Side-chain replacements in a nanobody against a DUF1902 protein

The most distinctive residue at this site is a tryptophan on one of the target's strands, a broad aromatic surface in a region that also has acidic and basic side chains. The target is a DUF1902 domain-containing protein from the Parcubacteria group, and the binder is a nanobody (VHH).

Target sequence: MENTPKKGQYRWLVFKKGEEWIAAALEFNIVEVGDDPKKVLYELEQSVRGYIEATSEIKDFRPQLVNQILNQSPEEEYEKLWYQLMERSQKREPVPSYVFDFGTRNLAVNA

Starting nanobody: EVQLVESGGGVVQPGGSLRLSCAASGFFFNFYDMYWYRQAAGIERELIASISSGGTTKYVDSVKGRFTISRDNSENTMYLQMNSLRAEDTGLYYCAKNYIAFDDPDYEPDPSLLVWGQGTLVTVSS

Predicted complex (target, then binder):
């Protein structure tokens, strides 16, 4: 996945760990935590939007910054779960009960 | 558990109107493209309308101008307003979603990769 401030997508997932729900955006390593899966996913979207908006304000956006900001290596725990969920989806299996949902989201760049 | 529950079907005279609803649960509705299909006797299910997660709509020619797809993300519900109904519109109407949330309004759904509701029957007869 190769993101720029104007083009790309990120992987997201929402799952329960202990008594808390975690929403993660993998390419940015942004995490929201709370007691309601829909609320933490909404908060995650707001955090990603703010992150992208802040990135778009960088006047001299050099290629090495793109990788540090928009194309981070995901934390292993989240990426491992992502691939497990993708495998289940390909087999038409439901997500595990500790997972609310997962997917991809386009970076909001269009006018 | 993912559920799609259609309602609003019934018997109506030609030229009449019906409004179908699809209540969704068990997934984050806002991020999914949603679809209406119909199945008449003796034919395969056909896609008739789609609405992307961003609200972009598409229709097949046979319903264009008569049917309107819409969604209410706050109620997790998709709608199909059907006007100027014809006998040829008789059939079982299904709502459907992709297994994975896509944010791509140009994606053409593969019926073998969709999650389906149980359907609601629309009968147009005099």
């Amino acid at each position: 996945m190769e993101n720029t401030p104007k083009k790309g997508q990120y992987r997201w997932l929402v799952f329960k760990k202990g008594e808390e729900w975690i929403a993660a955006a993998l390419e940015f390593n942004i995490v929201e935590v709370g007691d309601d899966p829909k609320k933490v996913l909404y908060e995650l979207e707001q955090s990603v939007r703010g992150y992208i908006e802040a990135t778009s304000e960088i006047k001299d956006f050099r290629p090495q910054l793109v990788n540090q900001i928009l194309n981070q290596s995901p934390e292993e725990e989240y990426e491992k779960l992502w691939y497990q969920l993708m495998e289940r989806s390909q087999k038409r299996e439901p997500v595990p009960s500790y997972v609310f949902d997962f997917g991809t989201r386009n970076l909001a760049v269009n006018a | 558990e993912v559920q799609l529950v259609e309602s609003g079907g019934g018997v109506v005279q030609p030229g009449g109107s019906l409004r179908l609803s699809c209540a969704a649960s068990g997934f984050f509705f806002n991020f999914y493209d949603m679809y209406w299909y119909r199945q008449a006797a003796g034919i395969e299910r056909e896609l008739i309308a789609s609405i992307s997660s961003g609200g972009t709509t598409k229709y097949v020619d046979s319903v264009k101008g008569r049917f309107t797809i819409s969604r209410d993300n706050s109620e997790n519900t998709m709608y199909l307003q059907m006007n100027s109904l014809r006998a040829e519109d008789t059939g079982l109407y299904y709502c459907a979603k992709n297994y994975i949330a896509f944010d791509d309004p140009d994606y053409e759904p593969d019926p073998s990769l969709l999650v389906w509701g149980q359907g609601t029957l629309v009968t147009v007869s005099s």

All structures and effects described here are computed from predicted complexes and their interfaces, and none is measured. Numbering is sequential along each chain and follows no antibody scheme. Each variant is compared with the parent sequence, meaning the best design up to that point.

1. D103→N removes a negative charge from the binder's CDR3. The starting nanobody cannot be placed reliably on the target, so the aspartate has no contacts to assign. Predicted binding is reduced, and D103 stays. The variant's placement is also uncertain, which leaves no structural explanation.

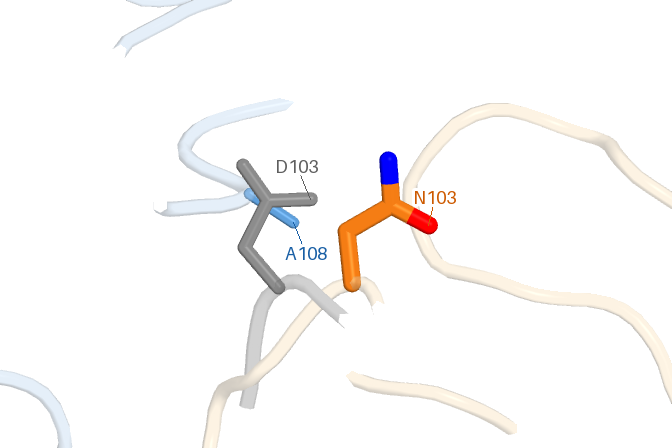
D103→N near target A108, with the old binder laid onto the new pose, the old side chain in gray, the new one in orange and the target in blue. Throughout, dashed lines are the polar contacts of just the one model drawn; the text counts only contacts that most of the models share.

2. Y99→R exchanges an aromatic CDR3 residue, whose partners are likewise undefined, for a long, positively charged one. This reduces predicted binding, so the tyrosine is kept. With no dependable model of either complex, the loss of the ring cannot be separated from the added charge.

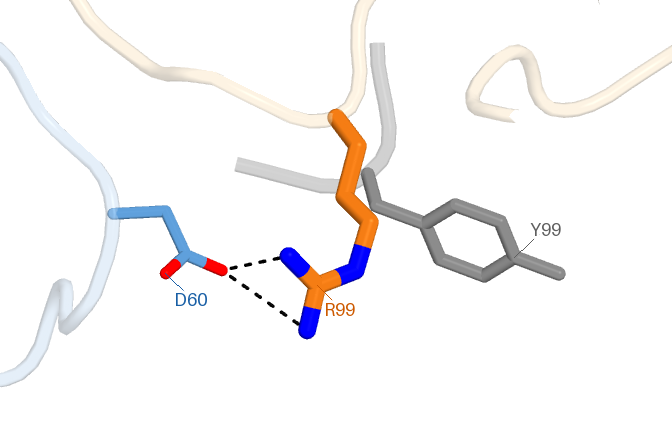
Y99→R near target D60, with the old binder laid onto the new pose.

3. F28→A cuts a CDR1 phenylalanine with no assignable contacts down to a methyl group. Predicted binding is improved, and A28 enters the parent sequence. The complex now has a well-defined arrangement, in which the alanine rests against target W12 and D101 and its backbone hydrogen-bonds to D101. The phenyl ring was probably too large to let the loop come this close.

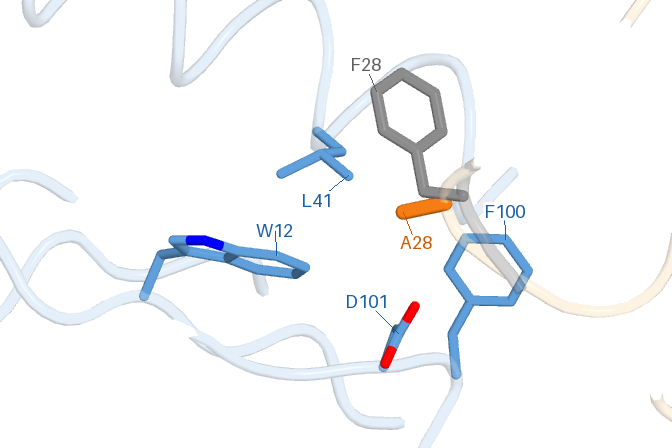
F28→A with target W12, L41, F100 and D101.

4. A28→W puts the largest side chain at the same position, where alanine touches target W12 and D101. Predicted binding is greatly reduced, and alanine remains. The nanobody again has no reliable placement. Both large aromatics behave this way, which suggests that there is little room here.

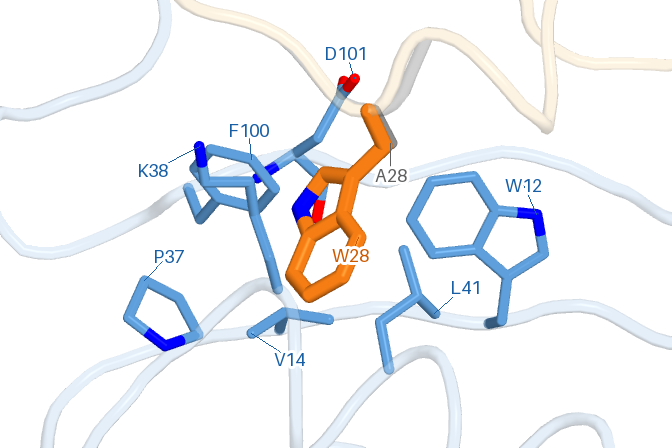
A28→W laid onto the earlier design's pose, among target W12, V14, P37, K38, L41, F100 and D101.

5. S112→G removes the side chain of a CDR3 serine whose backbone hydrogen-bonds to target R92. Predicted binding is essentially unchanged, and the parent sequence keeps serine. Glycine makes the same bond, as is reasonable for a contact that uses only main-chain atoms.

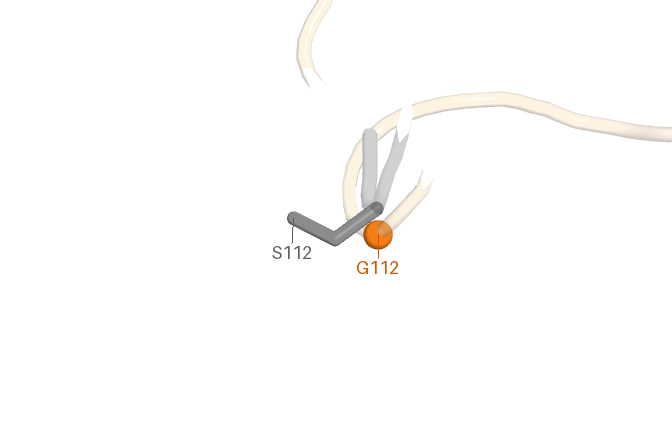
S112→G, with no target residue close enough to be drawn.

6. A101→L enlarges a CDR3 residue that shares a backbone-to-backbone hydrogen bond with T104, on a target strand. The result is a large reduction in predicted binding, so A101 is retained. No trustworthy arrangement emerges with leucine. Backbone pairing needs the two chains close together, and a bulkier side chain may hold them apart.

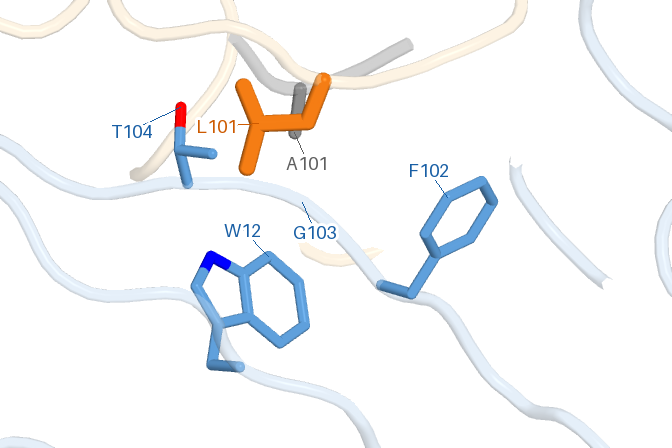
A101→L with target W12, F102, G103 and T104.

7. F31→I replaces a CDR1 ring that lies against target W12, L41, E45 and R105. Predicted binding is sharply reduced, and phenylalanine stays. The variant cannot be positioned with confidence. Hydrophobicity alone seems insufficient, since a short, branched side chain probably cannot cover the surface that a flat ring spans.

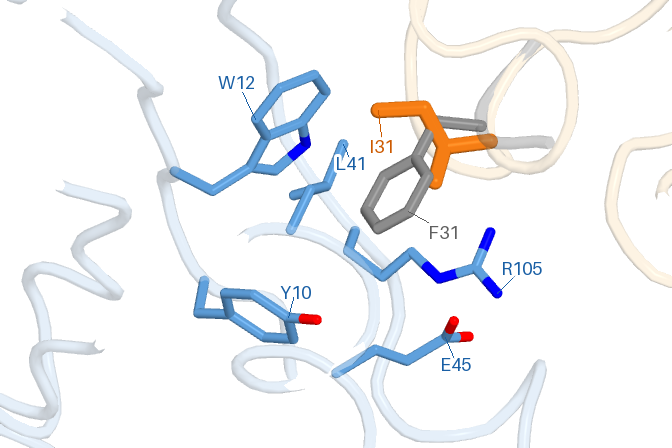
F31→I laid onto the earlier design's pose, with target Y10, W12, L41, E45 and R105.

8. Y32→H changes a CDR1 tyrosine that both leans on target D101 and hydrogen-bonds to it. The replacement improves predicted binding and is carried forward. Histidine keeps both interactions. Meanwhile, binder Y99 leaves target R92 for E93 and P94, gaining a hydrogen bond to the E93 backbone. The smaller ring may serve the aspartate equally well while letting CDR3 settle better against this target loop.

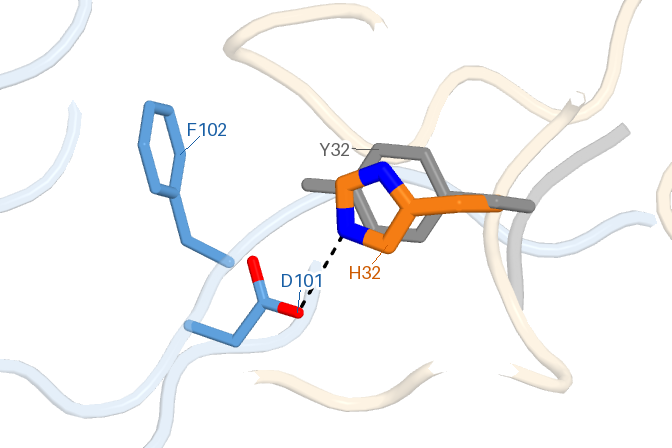
Y32→H beside target D101 and F102.

9. N30→D in CDR1 and F102→I in CDR3 come together. The binder's asparagine only grazes target R105, and its phenylalanine only grazes target T104. Predicted binding is improved, and both replacements join the parent sequence. D30 has no persistent contact, while I102 still brushes T104. Elsewhere, binder N76 gains a hydrogen bond to target K38, and binder I100 loses contact with target M86. The contacts offer no clear cause, and neither replacement can be credited alone.

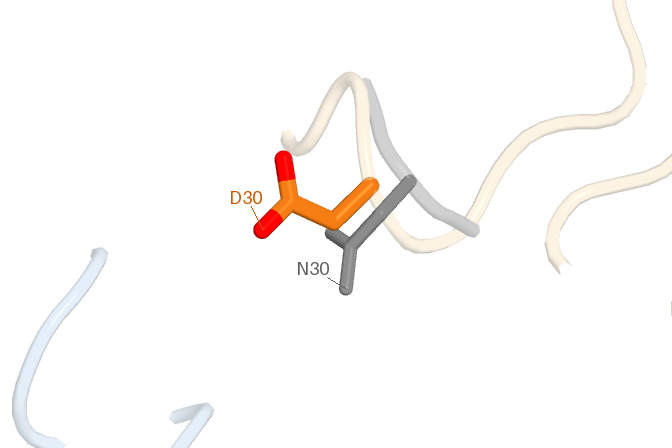
N30→D, with no target residue near enough to appear.

10. I100→G removes a CDR3 side chain that sits against target W82, F102 and G103. Predicted binding improves, and glycine is adopted. It makes only glancing contact with target D101 and F102. Binder Y99 now presses on target R88 in place of E93, and the bond from binder N76 to target K38 disappears. Glycine's backbone freedom may help the neighbouring residues fit, outweighing the lost hydrophobic contact.

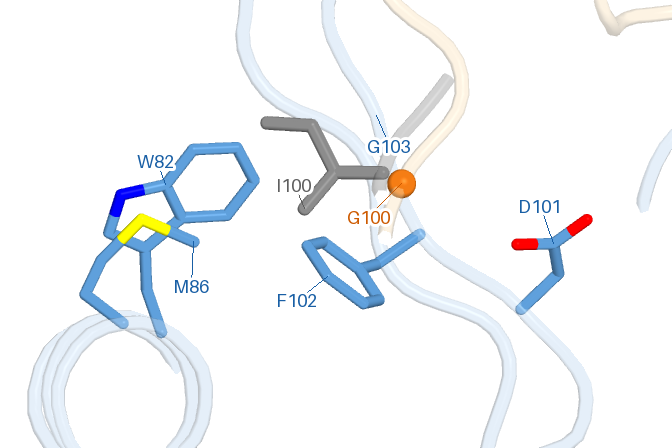
I100→G with target W82, M86, D101, F102 and G103.

11. D103→E lengthens a CDR3 acid by one methylene. In the current parent sequence, the aspartate lies against target R105 and N106, bonds through its backbone to T104 and N106, and also bonds to the N106 backbone. Predicted binding is about the same, so D103 stays. Glutamate only skims N106, but binder I102 picks up contacts with target W82 and G103, which may offset the lost hydrogen bonds.

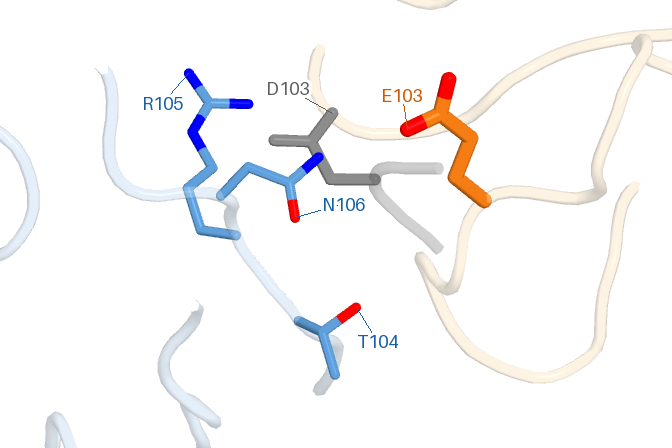
D103→E alongside target T104, R105 and N106.

12. A28→T adds a hydroxyl and a methyl to the CDR1 alanine, which touches target D101 and bonds to it through the backbone. Predicted binding is reduced, and the parent sequence stands. Threonine keeps those interactions, adds a side-chain hydrogen bond to D101 and reaches target L41 and F100. Extra contacts need not mean a better fit: given the results for phenylalanine and tryptophan, even modest bulk probably crowds this spot.

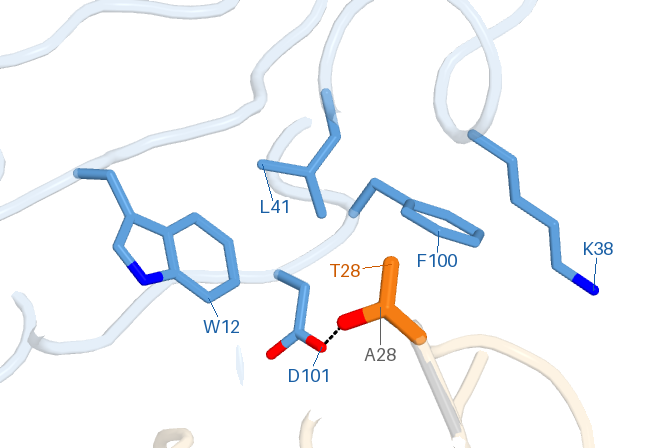
A28→T with target W12, K38, L41, F100 and D101.

13. D33→N neutralizes a CDR1 aspartate that has no lasting contact with the target. With this replacement predicted binding is improved, and N33 is carried forward. Asparagine has no stable partner either. Binder D103 gains a hydrogen bond to target N106 and loses its backbone bond to T104, while binder H32 and Y99 stop packing against target D101 and P94, respectively. These shifts do not clearly explain the gain, though less negative charge on a loop facing target D101 and E45 could help.

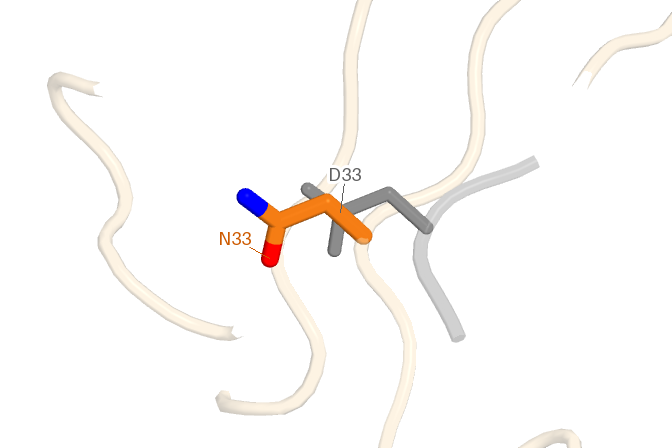
D33→N, with no target residue within drawing distance.

14. F27→D places an acid in CDR1 where phenylalanine lightly touches target F100 and D101. Predicted binding is strongly reduced, so F27 is kept. The new carboxylate sits close to that of target D101, and binder F31 loses its contact with target E45. Charge repulsion is the likely cause, although the ring may also have helped to shape the loop.

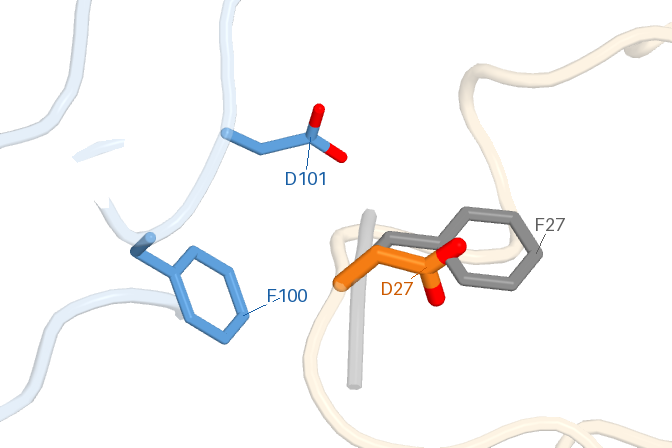
F27→D next to target F100 and D101.

15. A101→F puts a ring on the CDR3 alanine, which at this stage touches target W12 and pairs its backbone with those of target F102 and T104. Predicted binding is much reduced, and alanine stays. As with leucine, the complex loses its defined arrangement. The space beside W12 apparently admits a methyl group but not a large hydrophobic side chain.

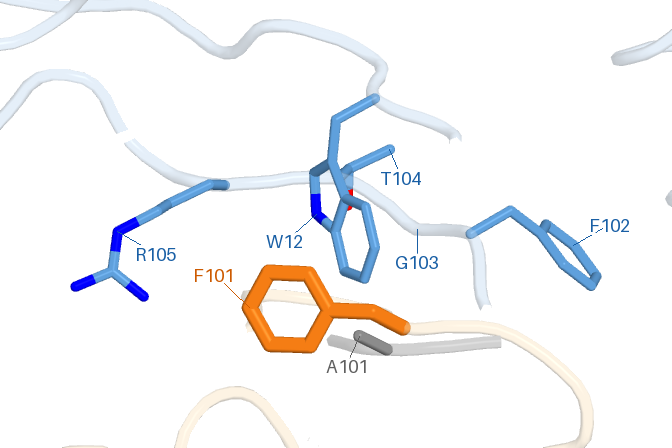
A101→F with target W12, F102, G103, T104 and R105.

16. L113→E introduces a charge at a CDR3 leucine that just reaches target S89 and Q90. There is no appreciable change in predicted binding, and leucine is retained. Glutamate makes no consistent contact, so it probably points into solvent at the rim of the interface.

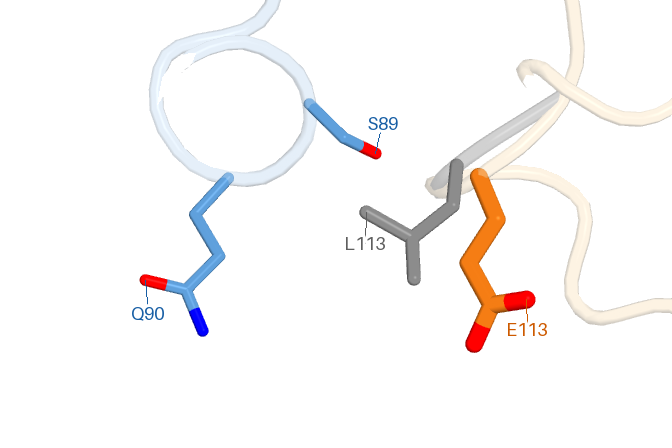
L113→E near target S89 and Q90.

17. L113→V shortens the same leucine, again starting from its faint contact with target S89 and Q90. Predicted binding is effectively unchanged, as is the parent sequence. Valine brushes the same residues, supporting the idea that this side chain contributes little.

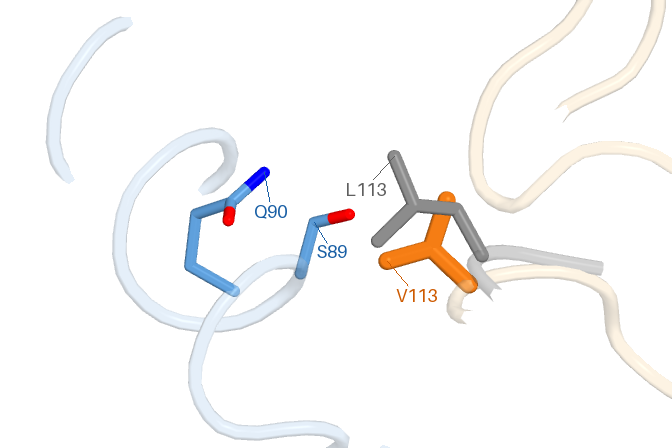
L113→V near target S89 and Q90.

18. H32→N substitutes an amide for the CDR1 imidazole that hydrogen-bonds to target D101. Predicted binding is reduced, and H32 remains. Asparagine still bonds to D101, but CDR3 loosens. Binder Y99 loses its bond to the target V95 backbone, although it regains contact with P94. Binder A101 loses its pairing with target T104, and binder D103 comes away from target R105. Histidine, between asparagine and tyrosine in size, may bond at the distance that best suits the rest of the interface.

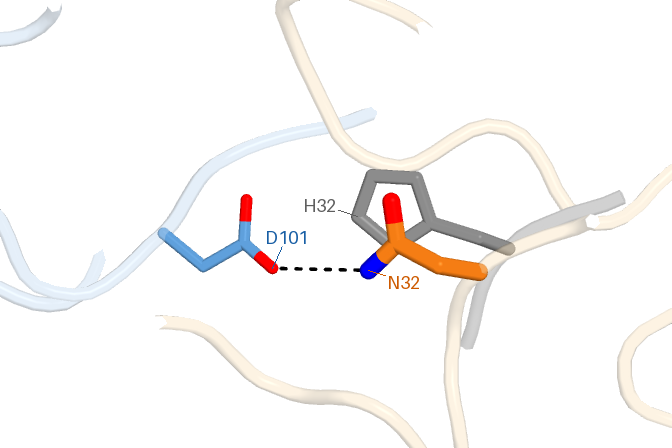
H32→N beside target D101.

19. F31→Y and I102→P are made together. The first adds a hydroxyl to the CDR1 ring lying on target W12, L41, E45 and R105, and the second restricts the CDR3 backbone where isoleucine grazes target T104. The pair reduces predicted binding, and neither is adopted. Tyrosine keeps the contacts with W12, L41 and R105 and hydrogen-bonds to E45, while proline still grazes T104. Binder D103 trades a hydrogen bond to target N106 for a backbone bond to T104, and binder H32 and Y99 regain packing on target D101 and P94. Burying a hydroxyl or stiffening the loop could be responsible, but this variant cannot distinguish them.

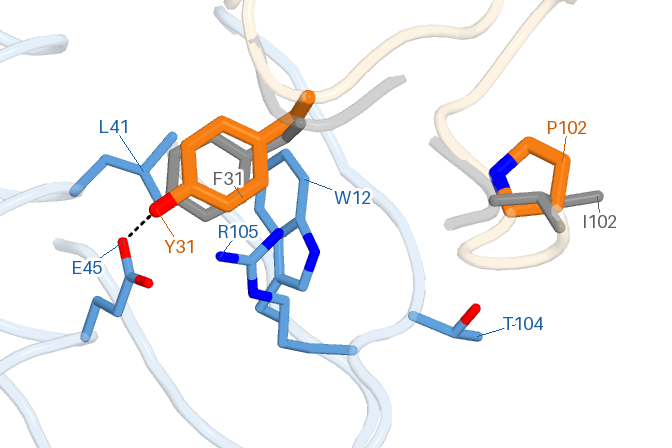
F31→Y and I102→P with target W12, L41, E45, T104 and R105.

The best design overall is variant 13, which carries F28→A, N30→D, Y32→H, D33→N, I100→G and F102→I. Its predicted binding is greatly improved over the start, and its interface is modelled with confidence.

Final nanobody: EVQLVESGGGVVQPGGSLRLSCAASGFAFDFHNMYWYRQAAGIERELIASISSGGTTKYVDSVKGRFTISRDNSENTMYLQMNSLRAEDTGLYYCAKNYGAIDDPDYEPDPSLLVWGQGTLVTVSS

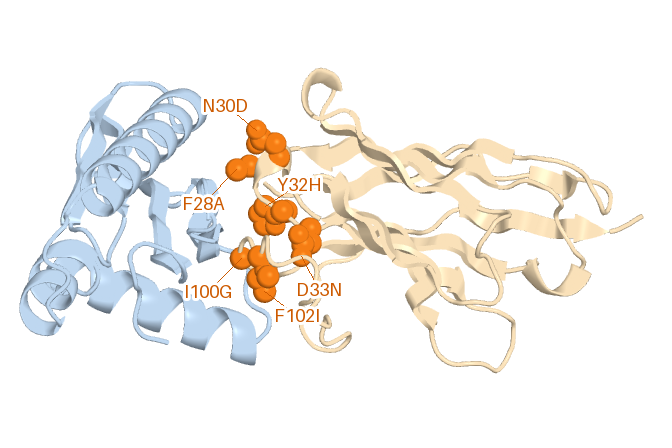
The whole final complex, with the target in pale blue, the binder in pale orange and the side chains that differ from the start as orange spheres.

Against this target, the predictions favor a binder that combines aromatic contacts with small residues that let its backbone come close. In CDR1, that means phenylalanine at 31 to cover target W12, L41, E45 and R105, with alanine at 28 and histidine at 32 engaging target D101.

In CDR3, they favor alanine at 101, which fits beside target W12 and pairs with the backbone of target F102 and T104, and a flexible glycine at 100. Binder Y99 lies against target R88, S89, V95 and F102 and bonds to the backbone of E93 and V95. An acid at binder position 103 meets target N106, with aspartate and glutamate faring about equally. Binder S112 reaches target R92 through its backbone, and both it and L113 tolerate the replacements tried.

The changes to avoid, according to these models, are added bulk at binder positions 28 and 101, a branched aliphatic residue in place of the ring at 31, and a negative charge at 27, next to target D101.